Side-chain changes in a nanobody against a DUF86 domain-containing protein

The nanobody covers a mostly helical surface of its target, a DUF86 domain-containing protein, where aromatic and aliphatic side chains lie among polar and charged ones. All structures and effects on binding described here are computed, and none has been measured.

Target sequence: MSRSTPELLSEALVHLELASSYAGVDDLDQLVIDAICMRLSAGIEVLARLDPNARSRLFGGNWQFMWGMRNRIAHGYLMVDSDIVQQTIETDLPDIVRAVKRELSGV

Starting nanobody sequence: QLQLVESGGGLVQAGGSLRLSCTASGSTAAMGWFRQGPGKEREFVAYISVSSGSTYYADSVKGRFTISRDNAKNTLYLQMNSLKSEDTAVYYCAAAQENRFGANVWGKGTRVTVSS

Structure prediction before any mutation:
């Protein structure tokens, strides 16, 4: 059973927005960091199920960098620094979320 | 502060070749090339993962352009062969630092002009 583009985008948003929400806690201990990384990875994996043309339209060449980050999480995430995670959420994630939301609204 | 410095741009005749370089001042997780032609939006050209060496190219340059990296010199290259007038653009080196989802560091660009 294949999911439609809007269904995939909505599913990815759930993960990505949870990652952002988790980063809002006062103390980013290792459990919270692991949860953030899992949500980021899951969100990117859902986006990977998009038709390649849709993915290219949304993210362009940035998709290769996003997928590269997901692979780094999967293969070497055990000592991820809390400051780097917080910077990722604050600086990188908003652009990704914005692009997904724009596509969902049809703009 | 990570900095990227491009070089190698210039004027070249159609059908010719040119090699661009980009030296990074620190470590990167992935690097790539983008370009912006006159009156056009910036577009992706090529990508390389630092750790795996995996590469990816835009369809418009496949078979003509080769991305590579010299890890010892921390330098990214773009070998451009069989150049066409539509390859005329400012070429930007881009990099993702560790644990970043997208390219977050950009060079100032190097101009490539392909004359007919």
């Amino acid at each position: 059973m294949s999911r439609s583009t809007p269904e995939l985008l909505s599913e990815a948003l759930v993960h990505l927005e949870l990652a952002s929400s988790y980063a809002g806690v006062d103390d980013l201990d290792q459990l919270v960091i692991d949860a953030i990384c899992m949500r980021l990875s899951a969100g990117i994996e859902v986006l990977a199920r998009l038709d390649p043309n849709a993915r290219s339209r949304l993210f362009g060449g940035n998709w290769q960098f996003m997928w590269g980050m997901r692979n780094r999480i999967a293969h070497g995430y055990l000592m991820v620094d809390s400051d780097i995670v917080q910077q990722t959420i604050e600086t990188d994630l908003p652009d990704i979320v914005r692009a997904v939301k724009r596509e969902l609204s049809g703009v | 502060q990570l900095q990227l410095v491009e070089s190698g741009g210039g004027l070249v005749q159609a059908g010719g070749s040119l090699r661009l370089s980009c030296t990074a001042s620190g470590s990167t997780a992935a690097m790539g090339w983008f370009r912006q032609g006159p009156g056009k939006e910036r577009e992706f050209v090529a990508y390389i993962s630092v750790s795996s060496g995996s590469t990816y190219y835009a369809d418009s340059v496949k078979g003509r352009f080769t991305i590579s990296r010299d890890n010892a010199k921390n330098t990214l290259y773009l070998q451009m062969n069989s150049l066409k007038s539509e390859d005329t653009a400012v070429y930007y080196c881009a990099a993702a630092q560790e644990n970043r989802f997208g390219a977050n560091v950009w060079g100032k660009g190097t101009r490539v002009t392909v004359s007919s």

Residues are numbered sequentially along each chain, not by an antibody convention. Each round makes one change to the template, the best design up to that point.

Round 1 changes nanobody alanine 103 to proline. The starting design has no reliable placement on the target, so the alanine has no assignable contacts. The variant scores above the start and becomes the template. Pro103 rests against target Phe65, and its ring probably offers a nonpolar surface while stiffening the nanobody's third binding loop.

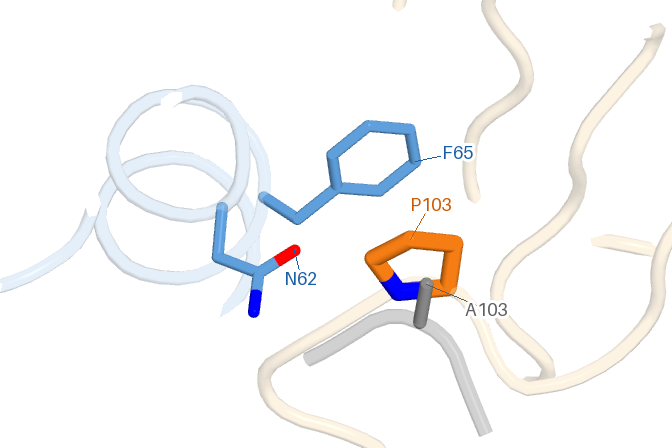
Alanine 103 to proline near target Asn62 and Phe65, with the old side chain in gray, the new one in orange and target residues in blue. Dashes in these pictures mark polar contacts in a single prediction; the description keeps to bonds found in a majority of the models.

Round 2 changes glycine 32, which only grazes target Phe65, to isoleucine. This is predicted to impair binding severely, and the template is kept. No dependable complex emerges, possibly because a branched side chain cannot fit so close to the target's ring.

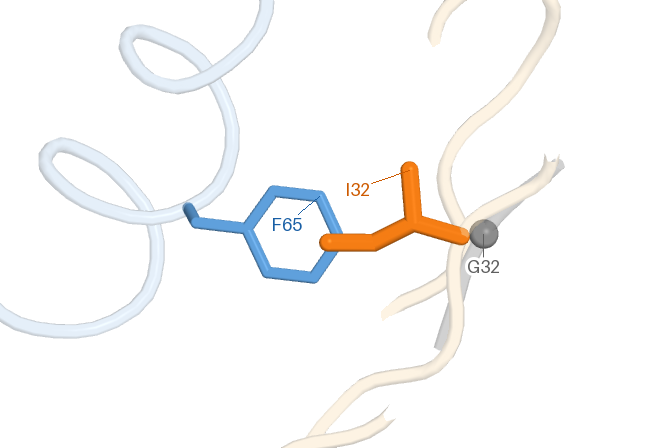
Glycine 32 to isoleucine beside target Phe65, overlaid on the template's pose.

In round 3, the change is proline 103 to leucine, replacing the ring that meets target Phe65. The result scores far below the template and cannot be placed reliably. Since neither alanine nor leucine gives a settled complex, proline's shape or backbone constraint seems to matter more than nonpolar character alone.

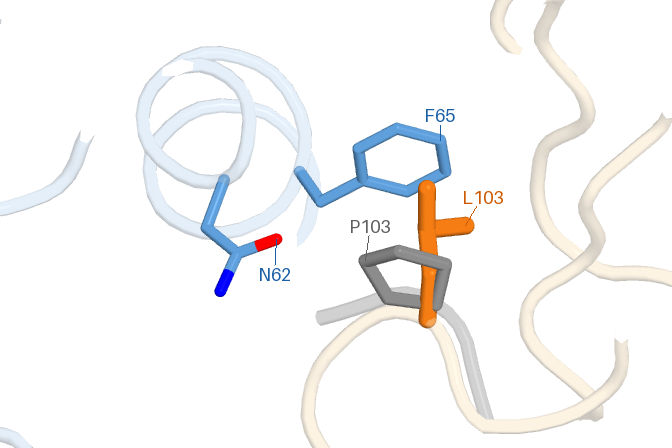
Proline 103 to leucine, overlaid on the template's pose, with target Asn62 and Phe65.

Nanobody Tyr47 lies against target Gln64 and Phe65, and round 4 changes this tyrosine to threonine. The variant falls far below the template, with no clear binding position. Threonine is probably too short to cover the surface that the aromatic ring reaches.

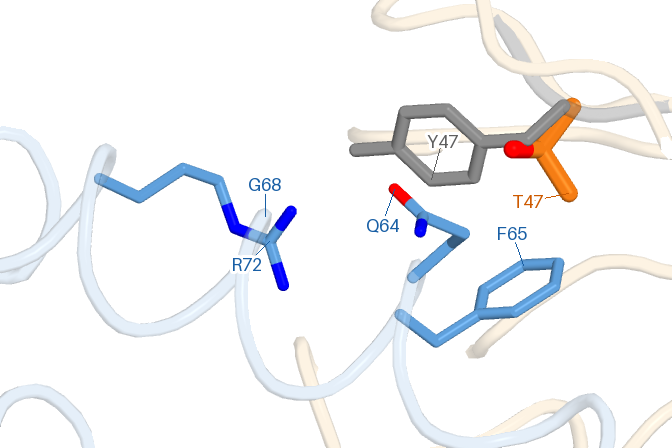
Tyrosine 47 to threonine, overlaid on the template's pose, with target Gln64, Phe65, Gly68 and Arg72.

Round 5 changes phenylalanine 101 to leucine. The phenylalanine occupies a largely nonpolar pocket formed by target Leu40, Ile44, Met66, Met69, Thr88, Asp92 and Ile96, while its backbone hydrogen-bonds to Asp92 and to the backbone of Met66. The change is predicted to improve binding and is carried forward. Leu101 preserves those hydrogen bonds and the packing with Met69, Thr88, Asp92 and Ile96. It adds Leu93 and gives up packing with Leu40, Ile44 and Met66. A smaller, branched side chain may sit in the pocket with less strain, even though it does not reach as far.

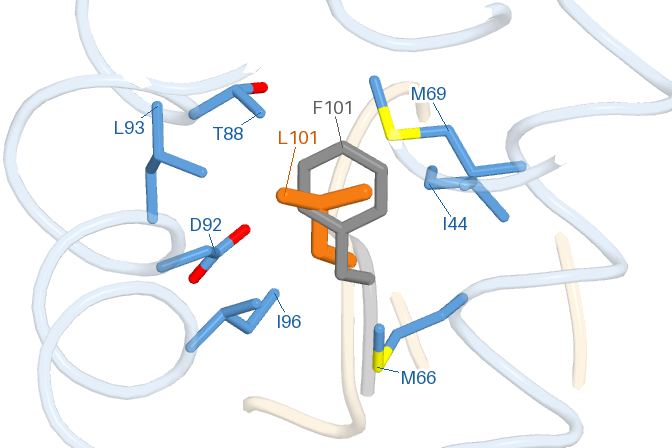
Phenylalanine 101 to leucine among target Ile44, Met66, Met69, Thr88, Asp92, Leu93 and Ile96.

Round 6 changes leucine 101 to tyrosine, at its seat against target Met69, Thr88, Asp92, Leu93 and Ile96. This design scores far below the template. Tyr101 makes the same contacts that phenylalanine did, so contacts alone do not explain the size of the drop. A plausible cost is burying a polar hydroxyl, on an already bulky ring, among nonpolar side chains.

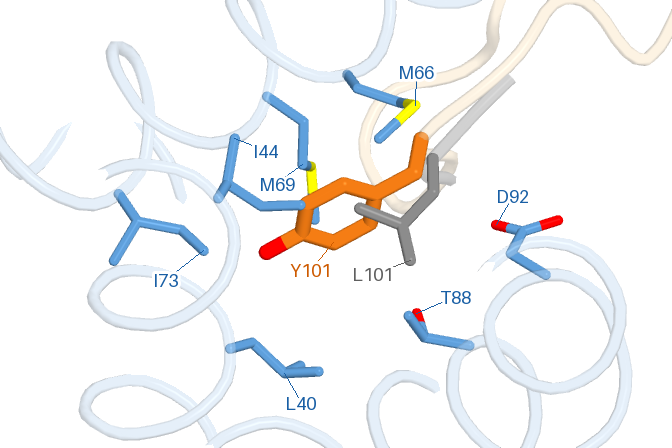
Leucine 101 to tyrosine among target Leu40, Ile44, Met66, Met69, Ile73, Thr88 and Asp92.

Round 7 changes tyrosine 47 to histidine, putting a different ring in place of the one against target Gln64 and Phe65. Predicted binding is greatly impaired, and the nanobody's placement becomes uncertain. A ring as such is apparently not enough, perhaps because histidine's is smaller and more polar.

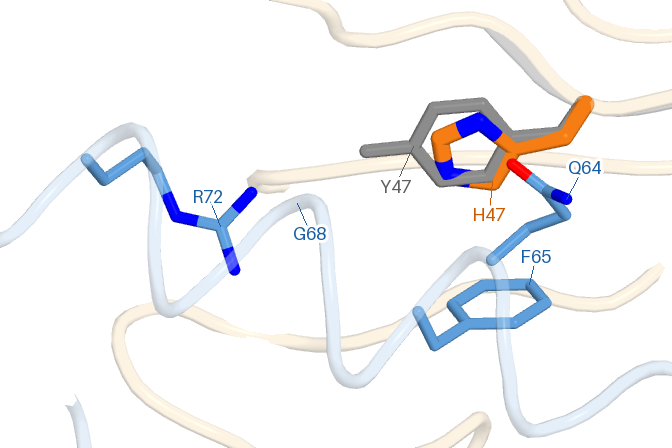
Tyrosine 47 to histidine near target Gln64, Phe65, Gly68 and Arg72.

In round 8, leucine 101, lodged among target Met69, Thr88, Asp92, Leu93 and Ile96, changes to aspartate. The variant scores far below the template and yields no trustworthy complex. Aspartate resembles leucine in outline, but it would bring a negative charge into a mostly nonpolar site beside the acidic Asp92, which is likely to be costly.

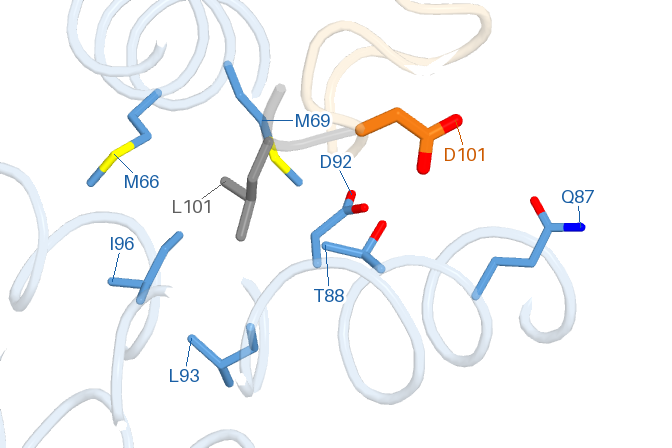
Leucine 101 to aspartate, overlaid on the template's pose, with target Met66, Met69, Thr88, Asp92, Leu93 and Ile96.

Round 9 changes tyrosine 47 to isoleucine, again at the contact with target Gln64 and Phe65. A large impairment of binding is predicted, and no settled arrangement is found. Together with threonine and histidine, this suggests that the site needs a broad, flat, largely nonpolar face, which a branched aliphatic group cannot supply.

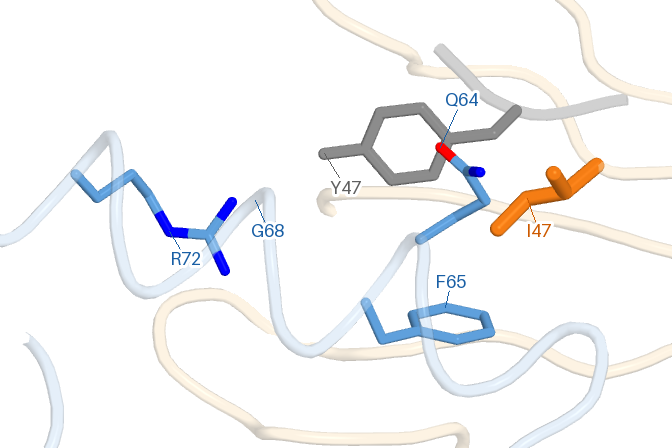
Tyrosine 47 to isoleucine near target Gln64, Phe65, Gly68 and Arg72.

Round 10 changes glycine 102, in faint contact with target Phe65 and Asp92, to threonine. The variant scores about level with the template, so glycine stays. Thr102 leans on target Asn62. There appears to be room for a small side chain here, although the added contact brings no clear predicted benefit.

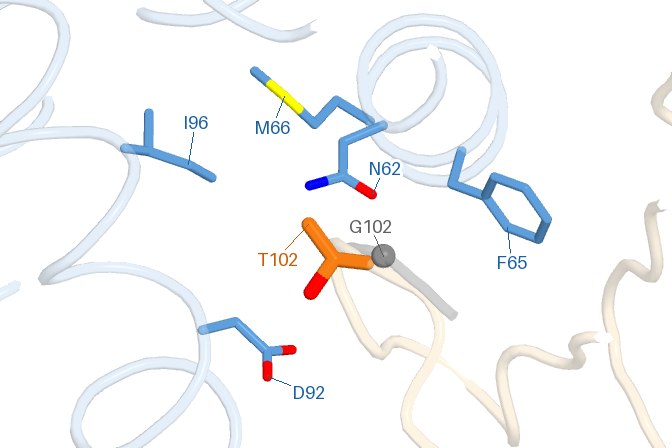
Glycine 102 to threonine with target Asn62, Phe65, Met66, Asp92 and Ile96.

Round 11 changes tyrosine 47 to phenylalanine, removing the hydroxyl from the ring that meets target Gln64 and Phe65. The design scores below the template, though by less than the earlier replacements at this position. Phe47 keeps the same packing partners. Elsewhere, nanobody Phe34 loses contact with target Gly61, and nanobody Arg100 gains a hydrogen bond to target Gln87 while ceasing to pack against Asp92. The ring seems to do much of tyrosine's work, and no direct contact accounts for the hydroxyl's advantage.

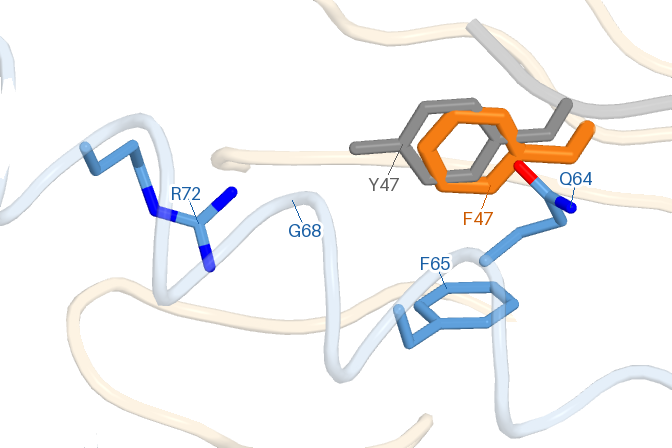
Tyrosine 47 to phenylalanine near target Gln64, Phe65, Gly68 and Arg72.

Round 12 changes glycine 32 to leucine, where the nanobody just brushes target Phe65. The change is predicted to impair binding sharply and leaves the complex poorly defined. Leucine branches farther from the backbone than isoleucine yet fares similarly, which points to bulk as the likely problem.

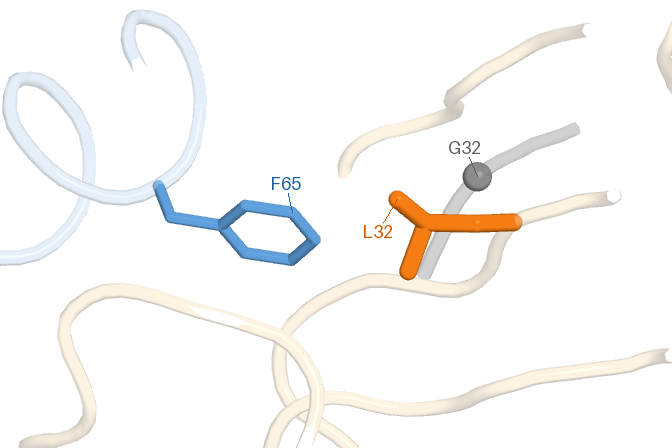
Glycine 32 to leucine beside target Phe65, overlaid on the template's pose.

Round 13 changes asparagine 99 to glycine. The asparagine lies against target Tyr77 and Ile84, and its backbone hydrogen-bonds to Thr88. The variant scores far above the template and replaces it. Gly99 retains only the backbone bond, but its neighbors gain contacts: nanobody Glu98 packs against target Arg72 and forms a salt bridge with it, and nanobody Arg100 settles onto target Ile84. Nanobody Phe34 and Arg100 lose their packing with target Gly61 and Asp92, respectively, and Leu101 loses its backbone bond to target Met66. Glycine's small size and flexibility probably let the loop adjust so that the charged residues on either side fit better.

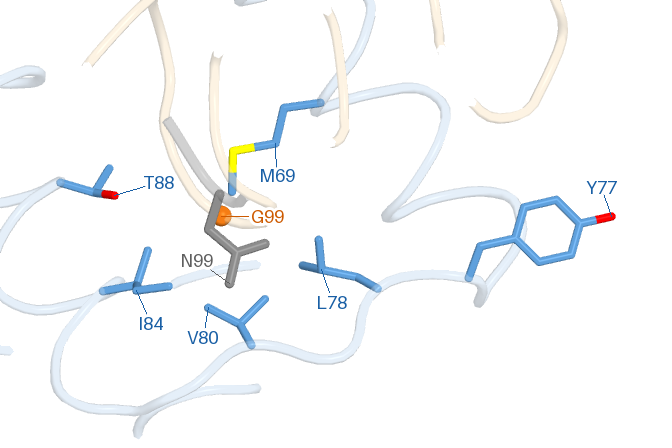
Asparagine 99 to glycine with target Met69, Tyr77, Leu78, Val80, Ile84 and Thr88.

In round 14, tyrosine 56, which touches target Gln64, changes to glutamate. Predicted binding is essentially unchanged, and the template keeps its tyrosine. Glu56 still contacts Gln64, as nanobody Phe44 now does too, while Leu101 trades a backbone hydrogen bond with target Asn62 for one with Met66. This contact with a polar target side chain does not seem to require an aromatic ring.

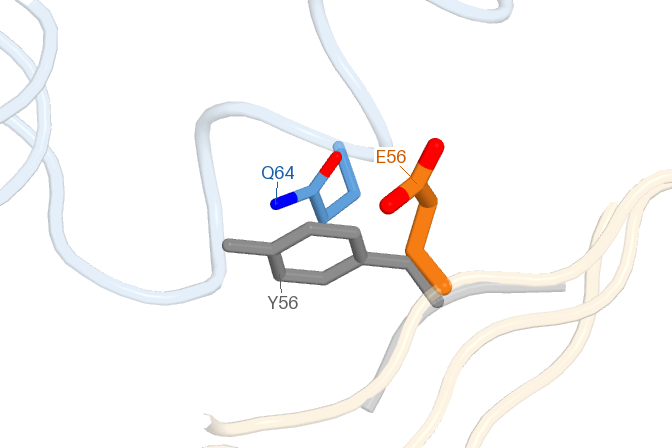
Tyrosine 56 to glutamate beside target Gln64.

Round 15 changes arginine 100 to isoleucine. The arginine lies along target Ile84 and Gln87, hydrogen-bonds to Gln87 and forms a salt bridge with Asp92. The result scores far below the template. Ile100 makes only glancing contact with target Met69, Arg72, Gln87, Thr88 and Asp92. Nanobody Glu98 stops packing against target Arg72, and the Leu101 backbone bond again moves from Asn62 to Met66. The likely cause is that isoleucine offers neither arginine's reach nor its polar bonds.

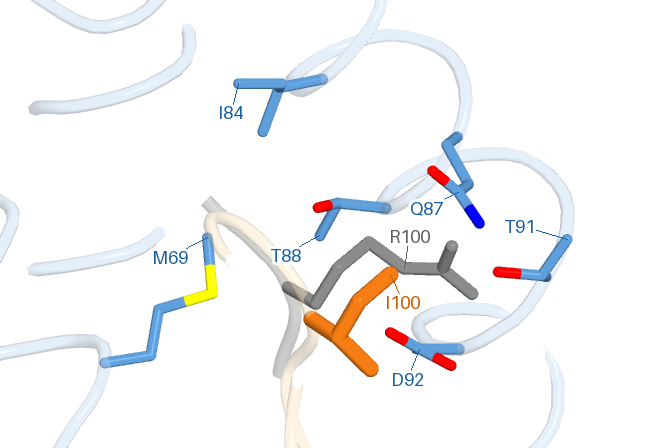
Arginine 100 to isoleucine with target Met69, Ile84, Gln87, Thr88, Thr91 and Asp92.

Round 16 changes arginine 100 to serine, replacing the same side chain that engages target Ile84, Gln87 and Asp92. This is predicted to impair binding, though less than isoleucine does, and arginine is retained. Ser100 hydrogen-bonds to Asp92, nanobody Gln97 and Glu98 pick up packing with target Ile84 and Val80, respectively, and Leu101 makes the same backbone exchange. Keeping a polar link to Asp92 may partly offset the lost salt bridge.

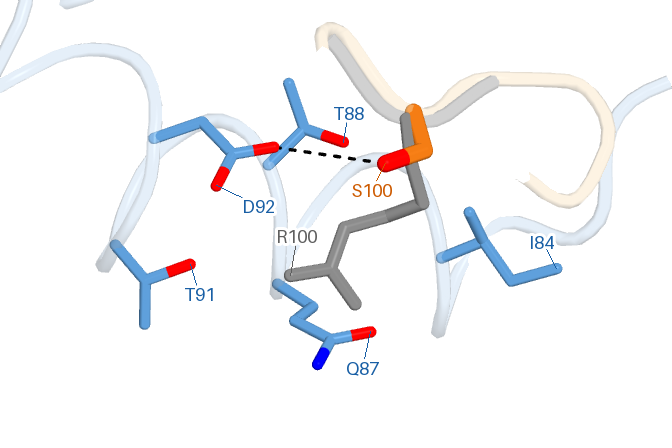
Arginine 100 to serine with target Ile84, Gln87, Thr88, Thr91 and Asp92.

The best design overall combines alanine 103 to proline, phenylalanine 101 to leucine and asparagine 99 to glycine. It scores far above the start, and its interface is predicted with confidence.

Final nanobody sequence: QLQLVESGGGLVQAGGSLRLSCTASGSTAAMGWFRQGPGKEREFVAYISVSSGSTYYADSVKGRFTISRDNAKNTLYLQMNSLKSEDTAVYYCAAAQEGRLGPNVWGKGTRVTVSS

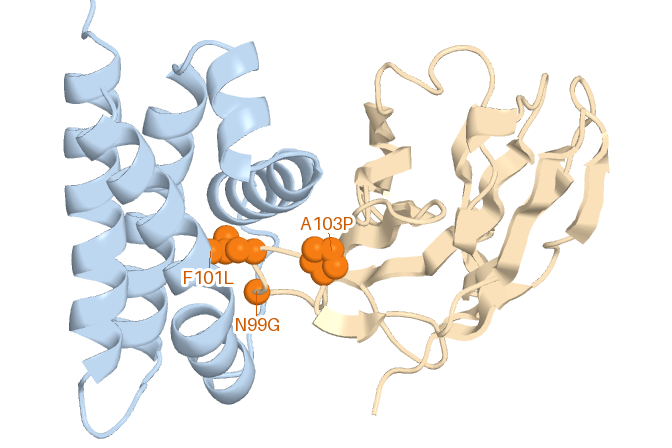
The whole final complex, with the target in pale blue, the nanobody in pale orange and side chains that differ from the start as orange spheres.

The predictions favor a binder that surrounds target Phe65, here with nanobody Ala30, Phe34, Tyr47, Ala96 and Pro103. In this cluster they prefer proline at 103, glycine at 32 and tyrosine at 47, where phenylalanine is only a partial substitute. Along the third binding loop, they favor leucine at 101 for the pocket by target Met69 and Ile96, arginine at 100 for target Gln87 and Asp92, and glycine at 99, which appears to help nanobody Glu98 pair with target Arg72. Glutamate at 56 and threonine at 102 are tolerated without gain. For predicted binding, the choices to avoid are bulky side chains at 32, smaller or nonaromatic ones at 47, leucine at 103, tyrosine or aspartate at 101, and replacements at 100 that give up the salt bridge, especially a nonpolar one.